Interviewer: A tryptophan on a loop is the landmark of this site on a PRC-barrel domain protein from Clostridium. The target sequence is: MQYSMYSINNIRMMEVIDINSGSKMGYIKDMKVDCEKYKIISVIIPIHKASWLSKVEAIEIPWENVKKIGVDVILVDAGNMDNKLPDA

The starting binder is a nanobody: QVQLVESGGGLVQAGGSLRLSCAASGIKGYIYAMAWYRQDPGKQRALVARIVGGGRIEYDDSVKGRFTISRDNAKNTVHLQMNSLKPEDTAVYYCNAYILADQEDYWGQGTQVTVSS

Structure prediction before any mutation:
Amino acid sequence: MQYSMYSINNIRMMEVIDINSGSKMGYIKDMKVDCEKYKIISVIIPIHKASWLSKVEAIEIPWENVKKIGVDVILVDAGNMDNKLPDA
Amino acid sequence: QVQLVESGGGLVQAGGSLRLSCAASGIKGYIYAMAWYRQDPGKQRALVARIVGGGRIEYDDSVKGRFTISRDNAKNTVHLQMNSLKPEDTAVYYCNAYILADQEDYWGQGTQVTVSS
Repeated sequence: MQYSMYSINNIRMMEVIDINSGSKMGYIKDMKVDCEKYKIISVIIPIHKASWLSKVEAIEIPWENVKKIGVDVILVDAGNMDNKLPDA
Repeated sequence: QVQLVESGGGLVQAGGSLRLSCAASGIKGYIYAMAWYRQDPGKQRALVARIVGGGRIEYDDSVKGRFTISRDNAKNTVHLQMNSLKPEDTAVYYCNAYILADQEDYWGQGTQVTVSS
């Protein structure tokens, strides 16, 4: 079943899946919004406890890379969406 | 269970080349990053090269231009092409993978690289 409108809390409870590999990416923690243009820019998945990170980081998935929002899962295209290291 | 297995280490003369490989198995989540680290006796592991999910690559300054990290299309194998090797490159090299849904790193057992003069 597909809905046309979702609350932010509903979206945060959905598991994010990479459409290319079928691999689980976890859950959305936050969203970036452009307050001048009133648009969602990206969704944020946290990165914790990485040995190679000196501080808490997050992967940012551009909104255009979100391909489908279902009932229990969000499908994203994780191909080339992250071209930089997480900010330290 | 996630396992990372390194191969390709060994003894080589200065100026020579080695290709390290790391095969990951038991992966059930998106691999956000794969990396090679080195460890000298009595020291902490230090980054040599990292490749992040979208293809962004980072090298330690000491290996830039000599080493190349690559990840195959299946994204469960990472390689380190080590050219123009120097005696100071001698170390145990470890494969590392960060799996996003697990919020956790995984490490291999390490492979010895020894560069003789």

How do they meet?

Designer: Structures and outcomes alike are computed, not measured, with each edit's effect inferred from a predicted interface. Numbering is sequential along each chain, not by an antibody scheme. Binder Tyr32, Ala33, Tyr37, Arg50 and Tyr98 surround that tryptophan, target Trp52. Binder Tyr30 in CDR1 and Leu100 in CDR3 both lie against target Met25, on a strand.

Interviewer: The first step combines K28T in CDR1 with G53T and E58K in CDR2. Lys28 grazes target Lys24, Gly53 grazes target Gly79 and Asp82, and Glu58 has no lasting contact. Is this predicted to be neutral for binding?

Designer: No, it is predicted to be highly beneficial, and becomes the incumbent, the design that further edits build on. Thr28 makes a backbone hydrogen bond with target Lys24, Thr53 brushes target Leu85, and binder Lys58, Arg50 and Val52 meet target Ala88. Lysine may suit the target's acidic tail better than glutamate, but no edit can be credited alone.

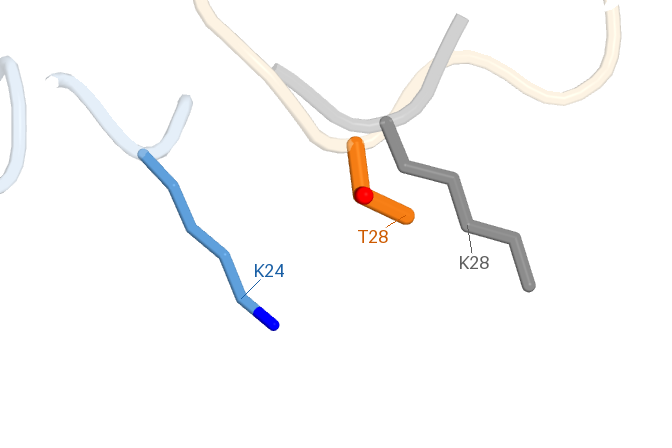
K28T beside target Lys24, with the old side chain gray, the new one orange and the target blue. In every panel, a dashed line is a polar contact in that particular model; the discussion ignores those that don't recur across predictions.

Interviewer: Lys58 rests against target Ala88. Is K58L expected to increase affinity?

Designer: No, a large decrease is expected, so Lys58 stays. Leucine finds no stable partner, and binder Arg50 and Val52 also lose target Ala88. A positive charge here probably helps hold the tail.

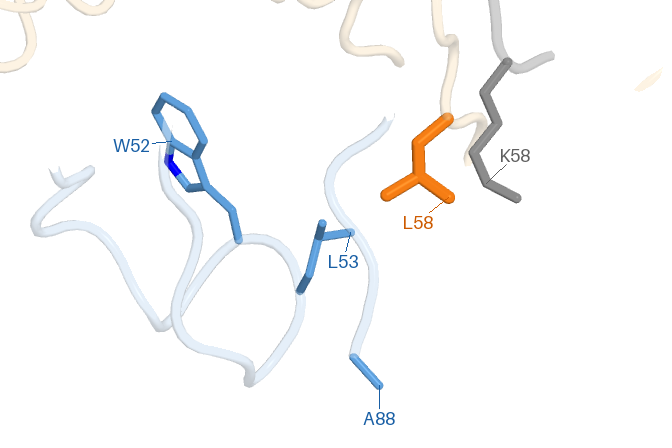
K58L with target Trp52, Leu53 and Ala88.

Interviewer: Tyr30 contacts target Asp18, Ser23, Met25 and Ala78 and bonds to the Lys24 backbone. In CDR3, Asn96 grazes target Ser51, and Leu100 touches target Met25, Ile45 and Ile59. Could Y30F, N96G and L100Y boost predicted binding?

Designer: No, they likely reduce it sharply, and are dropped. Phe30 keeps the packing but loses the backbone bond, Gly96 skims target Leu53, and Tyr100 leaves the isoleucines to lie along target Lys24, Met25 and Gly26. The pose shifts, taking binder Tyr32 and Ala33 off target Trp52. Tyrosine may be too bulky for the leucine's niche, though this step doesn't isolate it.

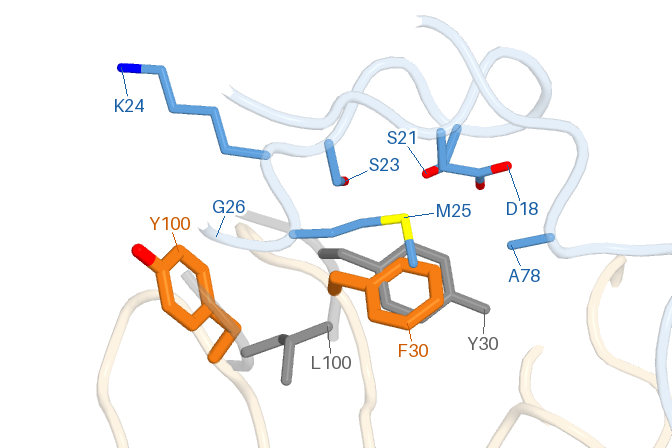
Y30F and L100Y with target Asp18, Ser23, Lys24, Met25, Gly26 and Ala78.

Interviewer: Thr53 only brushes target Leu85. Imagine the incumbent with just T53S. How would it compare?

Designer: Its predicted affinity is lower, so Thr53 stays. Serine makes no lasting contact, and binder Val52 loses target Ala88. Threonine's methyl group may help seat CDR2 against the tail.

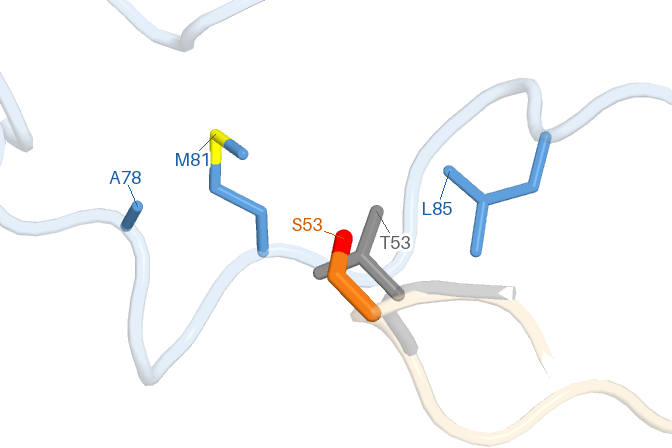
T53S with target Ala78, Met81 and Leu85.

Interviewer: Tyr98, in CDR3, contacts target Ile47, His48, Ala50 and Trp52 and hydrogen-bonds to the His48 backbone. Is Y98F neutral in the predictions?

Designer: No, it is predicted to be detrimental, and is dropped. Phe98 touches target Ile47 and Lys49, without the bond. New contacts elsewhere, including a salt bridge from binder Asp105 to target Lys49, don't compensate. The hydroxyl probably anchors the ring beside the tryptophan.

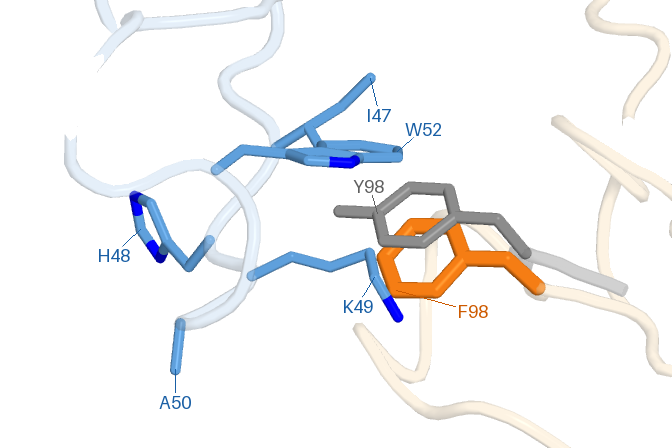
Y98F with target Ile47, His48, Lys49, Ala50 and Trp52.

Interviewer: Tyr32, in CDR1, lies against target Ile47, Trp52 and Ile59, while binder Thr53 borders the tail and Tyr98 holds the tryptophan loop. Are Y32H, T53A and Y98G expected to raise affinity?

Designer: No, a steep fall is expected, and the incumbent stands. The binder can't be placed reliably. Shrinking one ring and removing another plausibly dismantles the tryptophan's cradle.

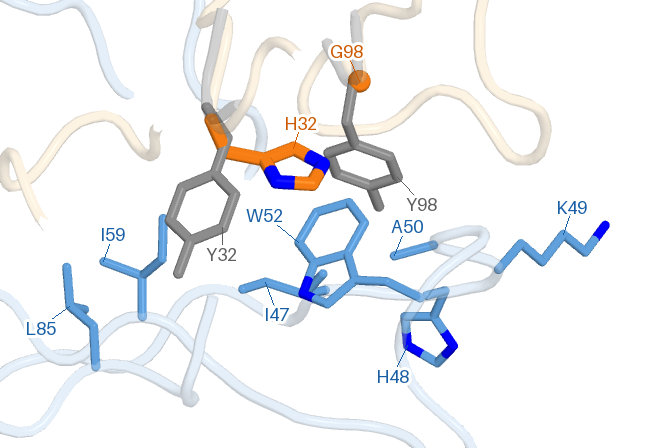
Y32H and Y98G laid onto the earlier pose, with target Ile47, His48, Trp52 and Ile59.

Interviewer: Thr28 bonds to the backbone of target Lys24, and those same two tyrosines flank target Trp52. Could T28S, Y32L and Y98N strengthen modelled binding?

Designer: No, they likely weaken it greatly, and none is kept. Again no dependable arrangement emerges. Leucine and asparagine may be poor substitutes for broad aromatic faces, but the edits can't be separated.

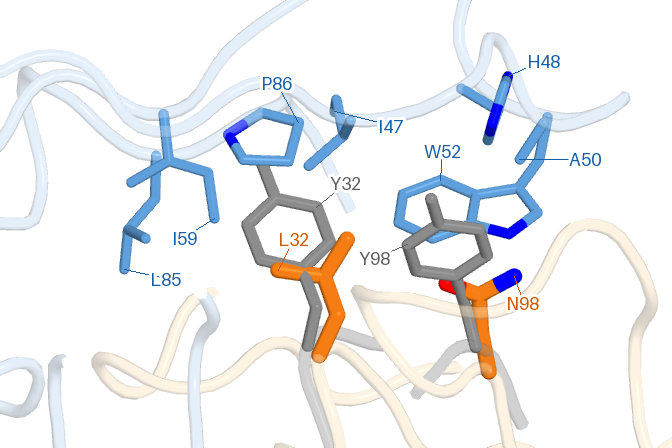
Y32L and Y98N with target Ile47, His48, Trp52 and Ile59.

Interviewer: Gln103, in CDR3, touches target His48 and hydrogen-bonds to the backbone there and at Pro46. How would a version differing only by Q103T compare?

Designer: Its predicted affinity is much lower, so Gln103 stays. Threonine loses those contacts, and binder Leu100 trades target Ile45 for Ile47. The shorter side chain probably can't reach the backbone.

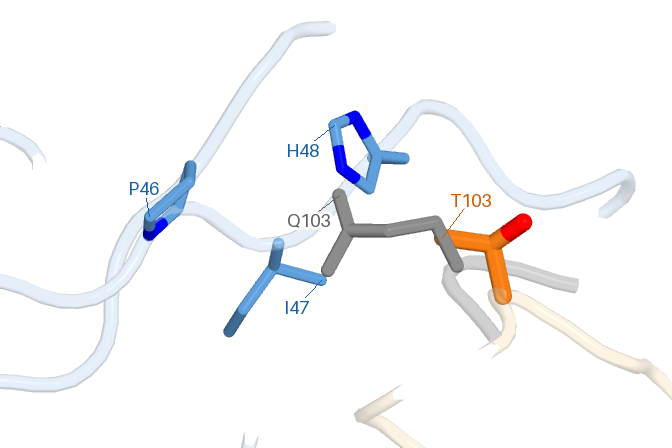
Q103T with target Pro46, Ile47 and His48.

Interviewer: Tyr30 covers target Asp18, Ser23, Met25 and Ala78. Is Y30K computed to be neutral?

Designer: No, it is computed to be very detrimental, and is dropped. The binder's placement becomes uncertain. Lysine could in principle pair with the aspartate, but this patch seems to prefer a flat ring.

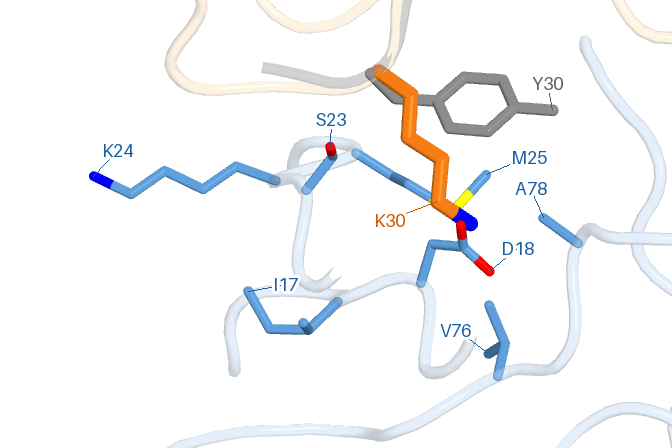
Y30K laid onto the earlier pose, with target Asp18, Ser23, Met25 and Ala78.

Interviewer: Arg50, in CDR2, touches target Trp52 and Ala88. Is R50V expected to increase affinity?

Designer: No, a large decrease is expected, so Arg50 stays. Valine still meets the tryptophan, but binder positions 50, 52 and 58 all lose target Ala88. Arginine's length or charge may keep the tail close.

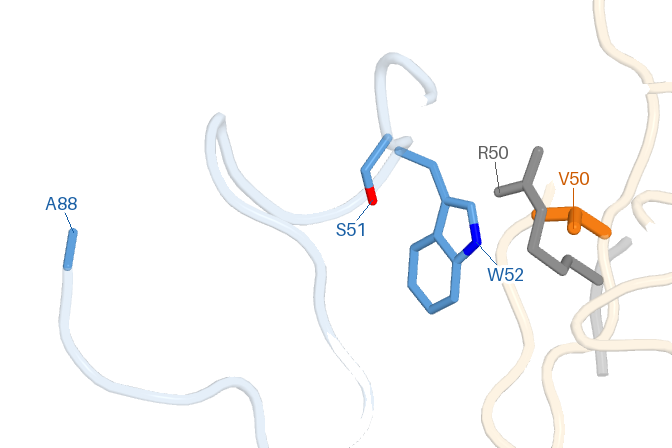
R50V with target Ser51, Trp52 and Ala88.

Interviewer: Asp105, in CDR3, hydrogen-bonds to target Ser51, while binder Tyr30 covers the methionine patch and Tyr98 the tryptophan loop. Could Y30A, Y98W and D105N boost predicted binding?

Designer: No, they likely cut it severely, and the incumbent stands. There is no trustworthy pose to read contacts from. Losing the ring at 30 and the hydroxyl at 98 may loosen both patches at once.

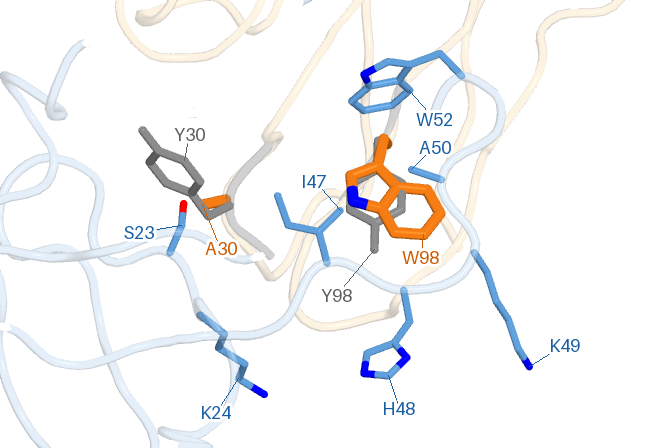
Y98W and Y30A laid onto the earlier pose, with target Ser23, Lys24, His48 and Trp52.

Interviewer: Thr28 bonds to target Lys24, Gly29 skims target Ser23 and Lys24, and Ala101 in CDR3 meets target Lys24 and Met25. Imagine T28A, G29K and A101N together. How would that compare?

Designer: Modelled affinity is far lower, and all are discarded. The binder finds no convincing position. Larger side chains may crowd this strand, and the new lysine may repel target Lys24.

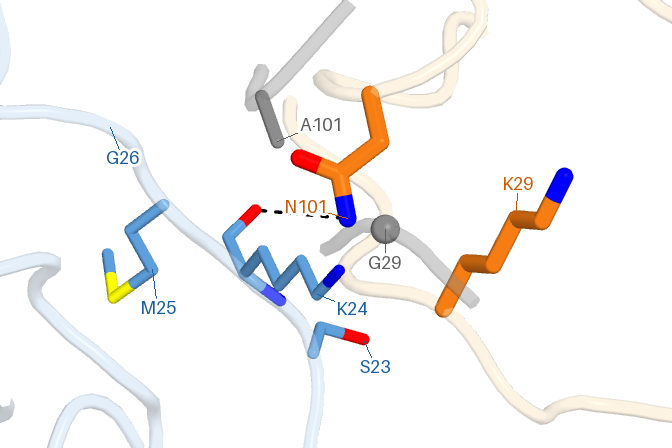
A101N and G29K with target Ser23, Lys24, Met25 and Gly26.

Interviewer: Asp105 rests on target Ser51, bonding to its side chain and backbone. Is D105E predicted to be neutral?

Designer: No, it is predicted to be beneficial, and joins the incumbent. Glu105 keeps those bonds, and binder Glu104 gains a salt bridge with target Lys49, although binder Arg50 and Gln103 lose some packing. The extra methylene may let CDR3 settle more comfortably along the loop.

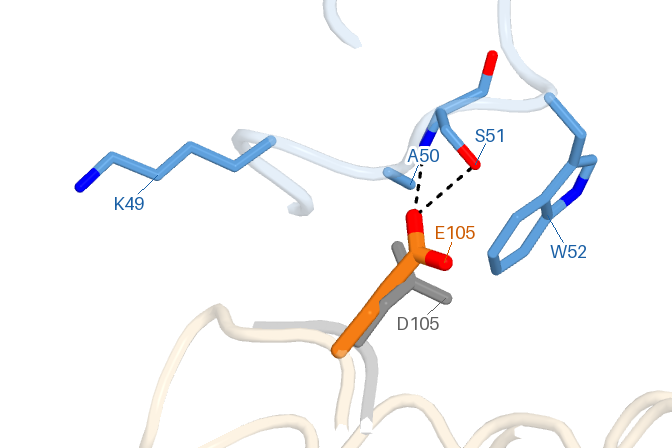
D105E with target Lys49, Ala50, Ser51 and Trp52.

Interviewer: Arg50 now touches just target Trp52. Is R50M expected to raise affinity?

Designer: No, a large drop is expected, so Arg50 remains. Methionine keeps the tryptophan contact, but binder Val52 loses target Ala88, and binder Thr53 and Arg56 lose target Leu85. Both short and long neutral replacements loosen the tail, which suggests the charge matters.

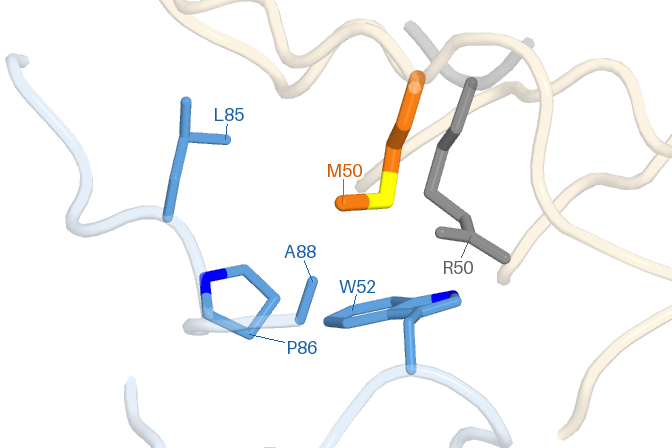
R50M with target Trp52, Leu85, Pro86 and Ala88.

Interviewer: Binder Val52, in CDR2, sits against target Ala88. Could V52M improve computed binding?

Designer: No, it likely reduces it greatly, and is dropped. Methionine reaches target Trp52 instead, and binder Thr53 loses target Leu85. A compact side chain seems to fit better beside the tail.

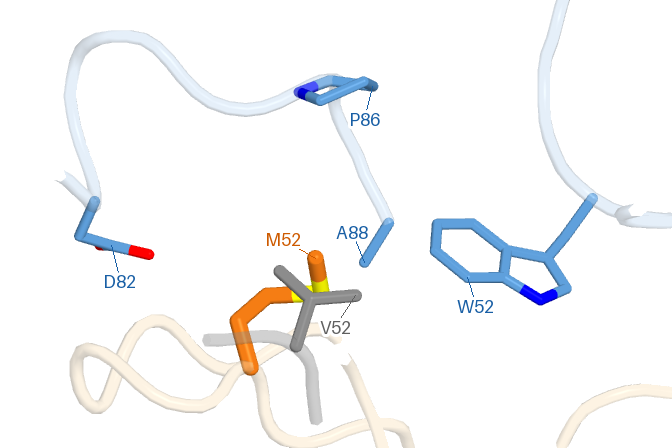
V52M with target Trp52, Asp82, Pro86 and Ala88.

Interviewer: Tyr98 still contacts target Ile47, His48, Ala50 and Trp52. How would the incumbent with only Y98D compare?

Designer: Predicted affinity is much lower, so Tyr98 stays. No reliable complex emerges. Aspartate removes the ring and probably puts a charge against a largely nonpolar surface.

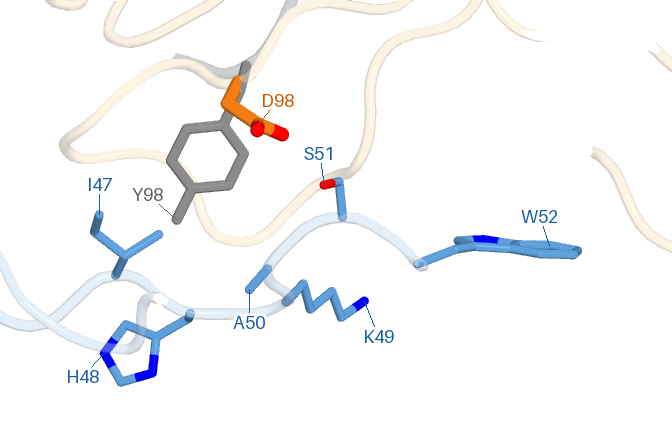
Y98D with target Ile47, His48, Ala50 and Trp52.

Interviewer: Arg56, in CDR2, bonds to the backbone of target Leu85 and forms a salt bridge with target Asp87. Gly29 skims target Ser23 and Lys24, and Leu100 touches target Met25, Ile45 and Ile59. Are G29D, R56K and L100M predicted to be neutral?

Designer: No, together they are predicted to be strongly detrimental, and are dropped. Asp29 stays peripheral, Lys56 merely grazes target Pro86 and Asp87, and Met100 swaps target Ile45 for Ile47. Losing arginine's bonds is a plausible cause, though the other edits may contribute.

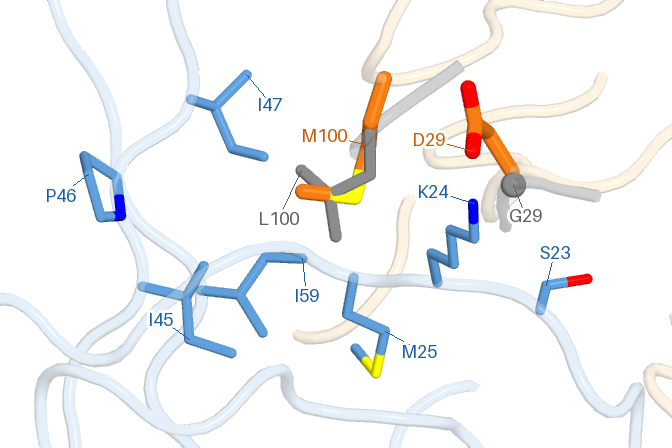
L100M and G29D with target Ser23, Lys24, Met25, Ile45, Ile47 and Ile59.

Interviewer: Which design comes out best overall?

Designer: The one carrying K28T, G53T, E58K and D105E, predicted to bind far better than the start, with a confidently modelled interface: QVQLVESGGGLVQAGGSLRLSCAASGITGYIYAMAWYRQDPGKQRALVARIVTGGRIKYDDSVKGRFTISRDNAKNTVHLQMNSLKPEDTAVYYCNAYILADQEEYWGQGTQVTVSS

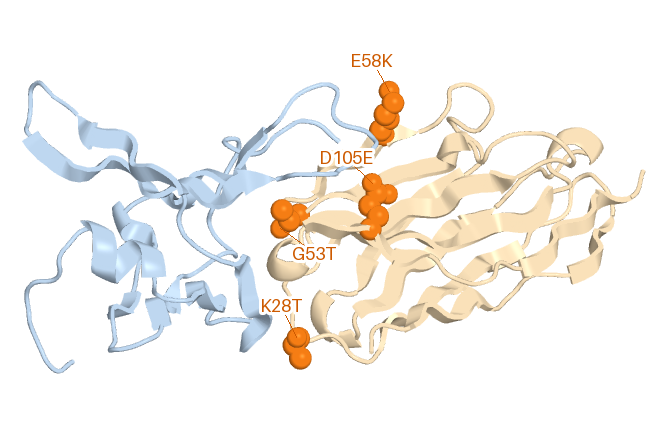
The final complex, target pale blue and binder pale orange, with side chains that differ from the start as orange spheres.

Interviewer: What does this target want from a binder?

Designer: The predictions favor holding three regions together. At the target's Trp52 loop, they favor binder Tyr32 and Tyr98, the latter with its hydroxyl, a glutamine at 103 to reach the backbone, and glutamates at 104 and 105 for target Lys49 and Ser51. Around target Met25, they favor binder Tyr30 and an aliphatic Leu100, with small residues at 28, 29 and 101. Along the acidic tail, they favor positive charges at binder 50, 56 and 58, beside compact Val52 and Thr53.

The evidence for positions 28, 29, 32, 56, 100 and 101 comes from combined edits, and for 104 from contacts alone. The predictions argue against stripping the aromatic rings, shortening the side chain at 103, enlarging Val52, or trading CDR2's positive charges for hydrophobic groups.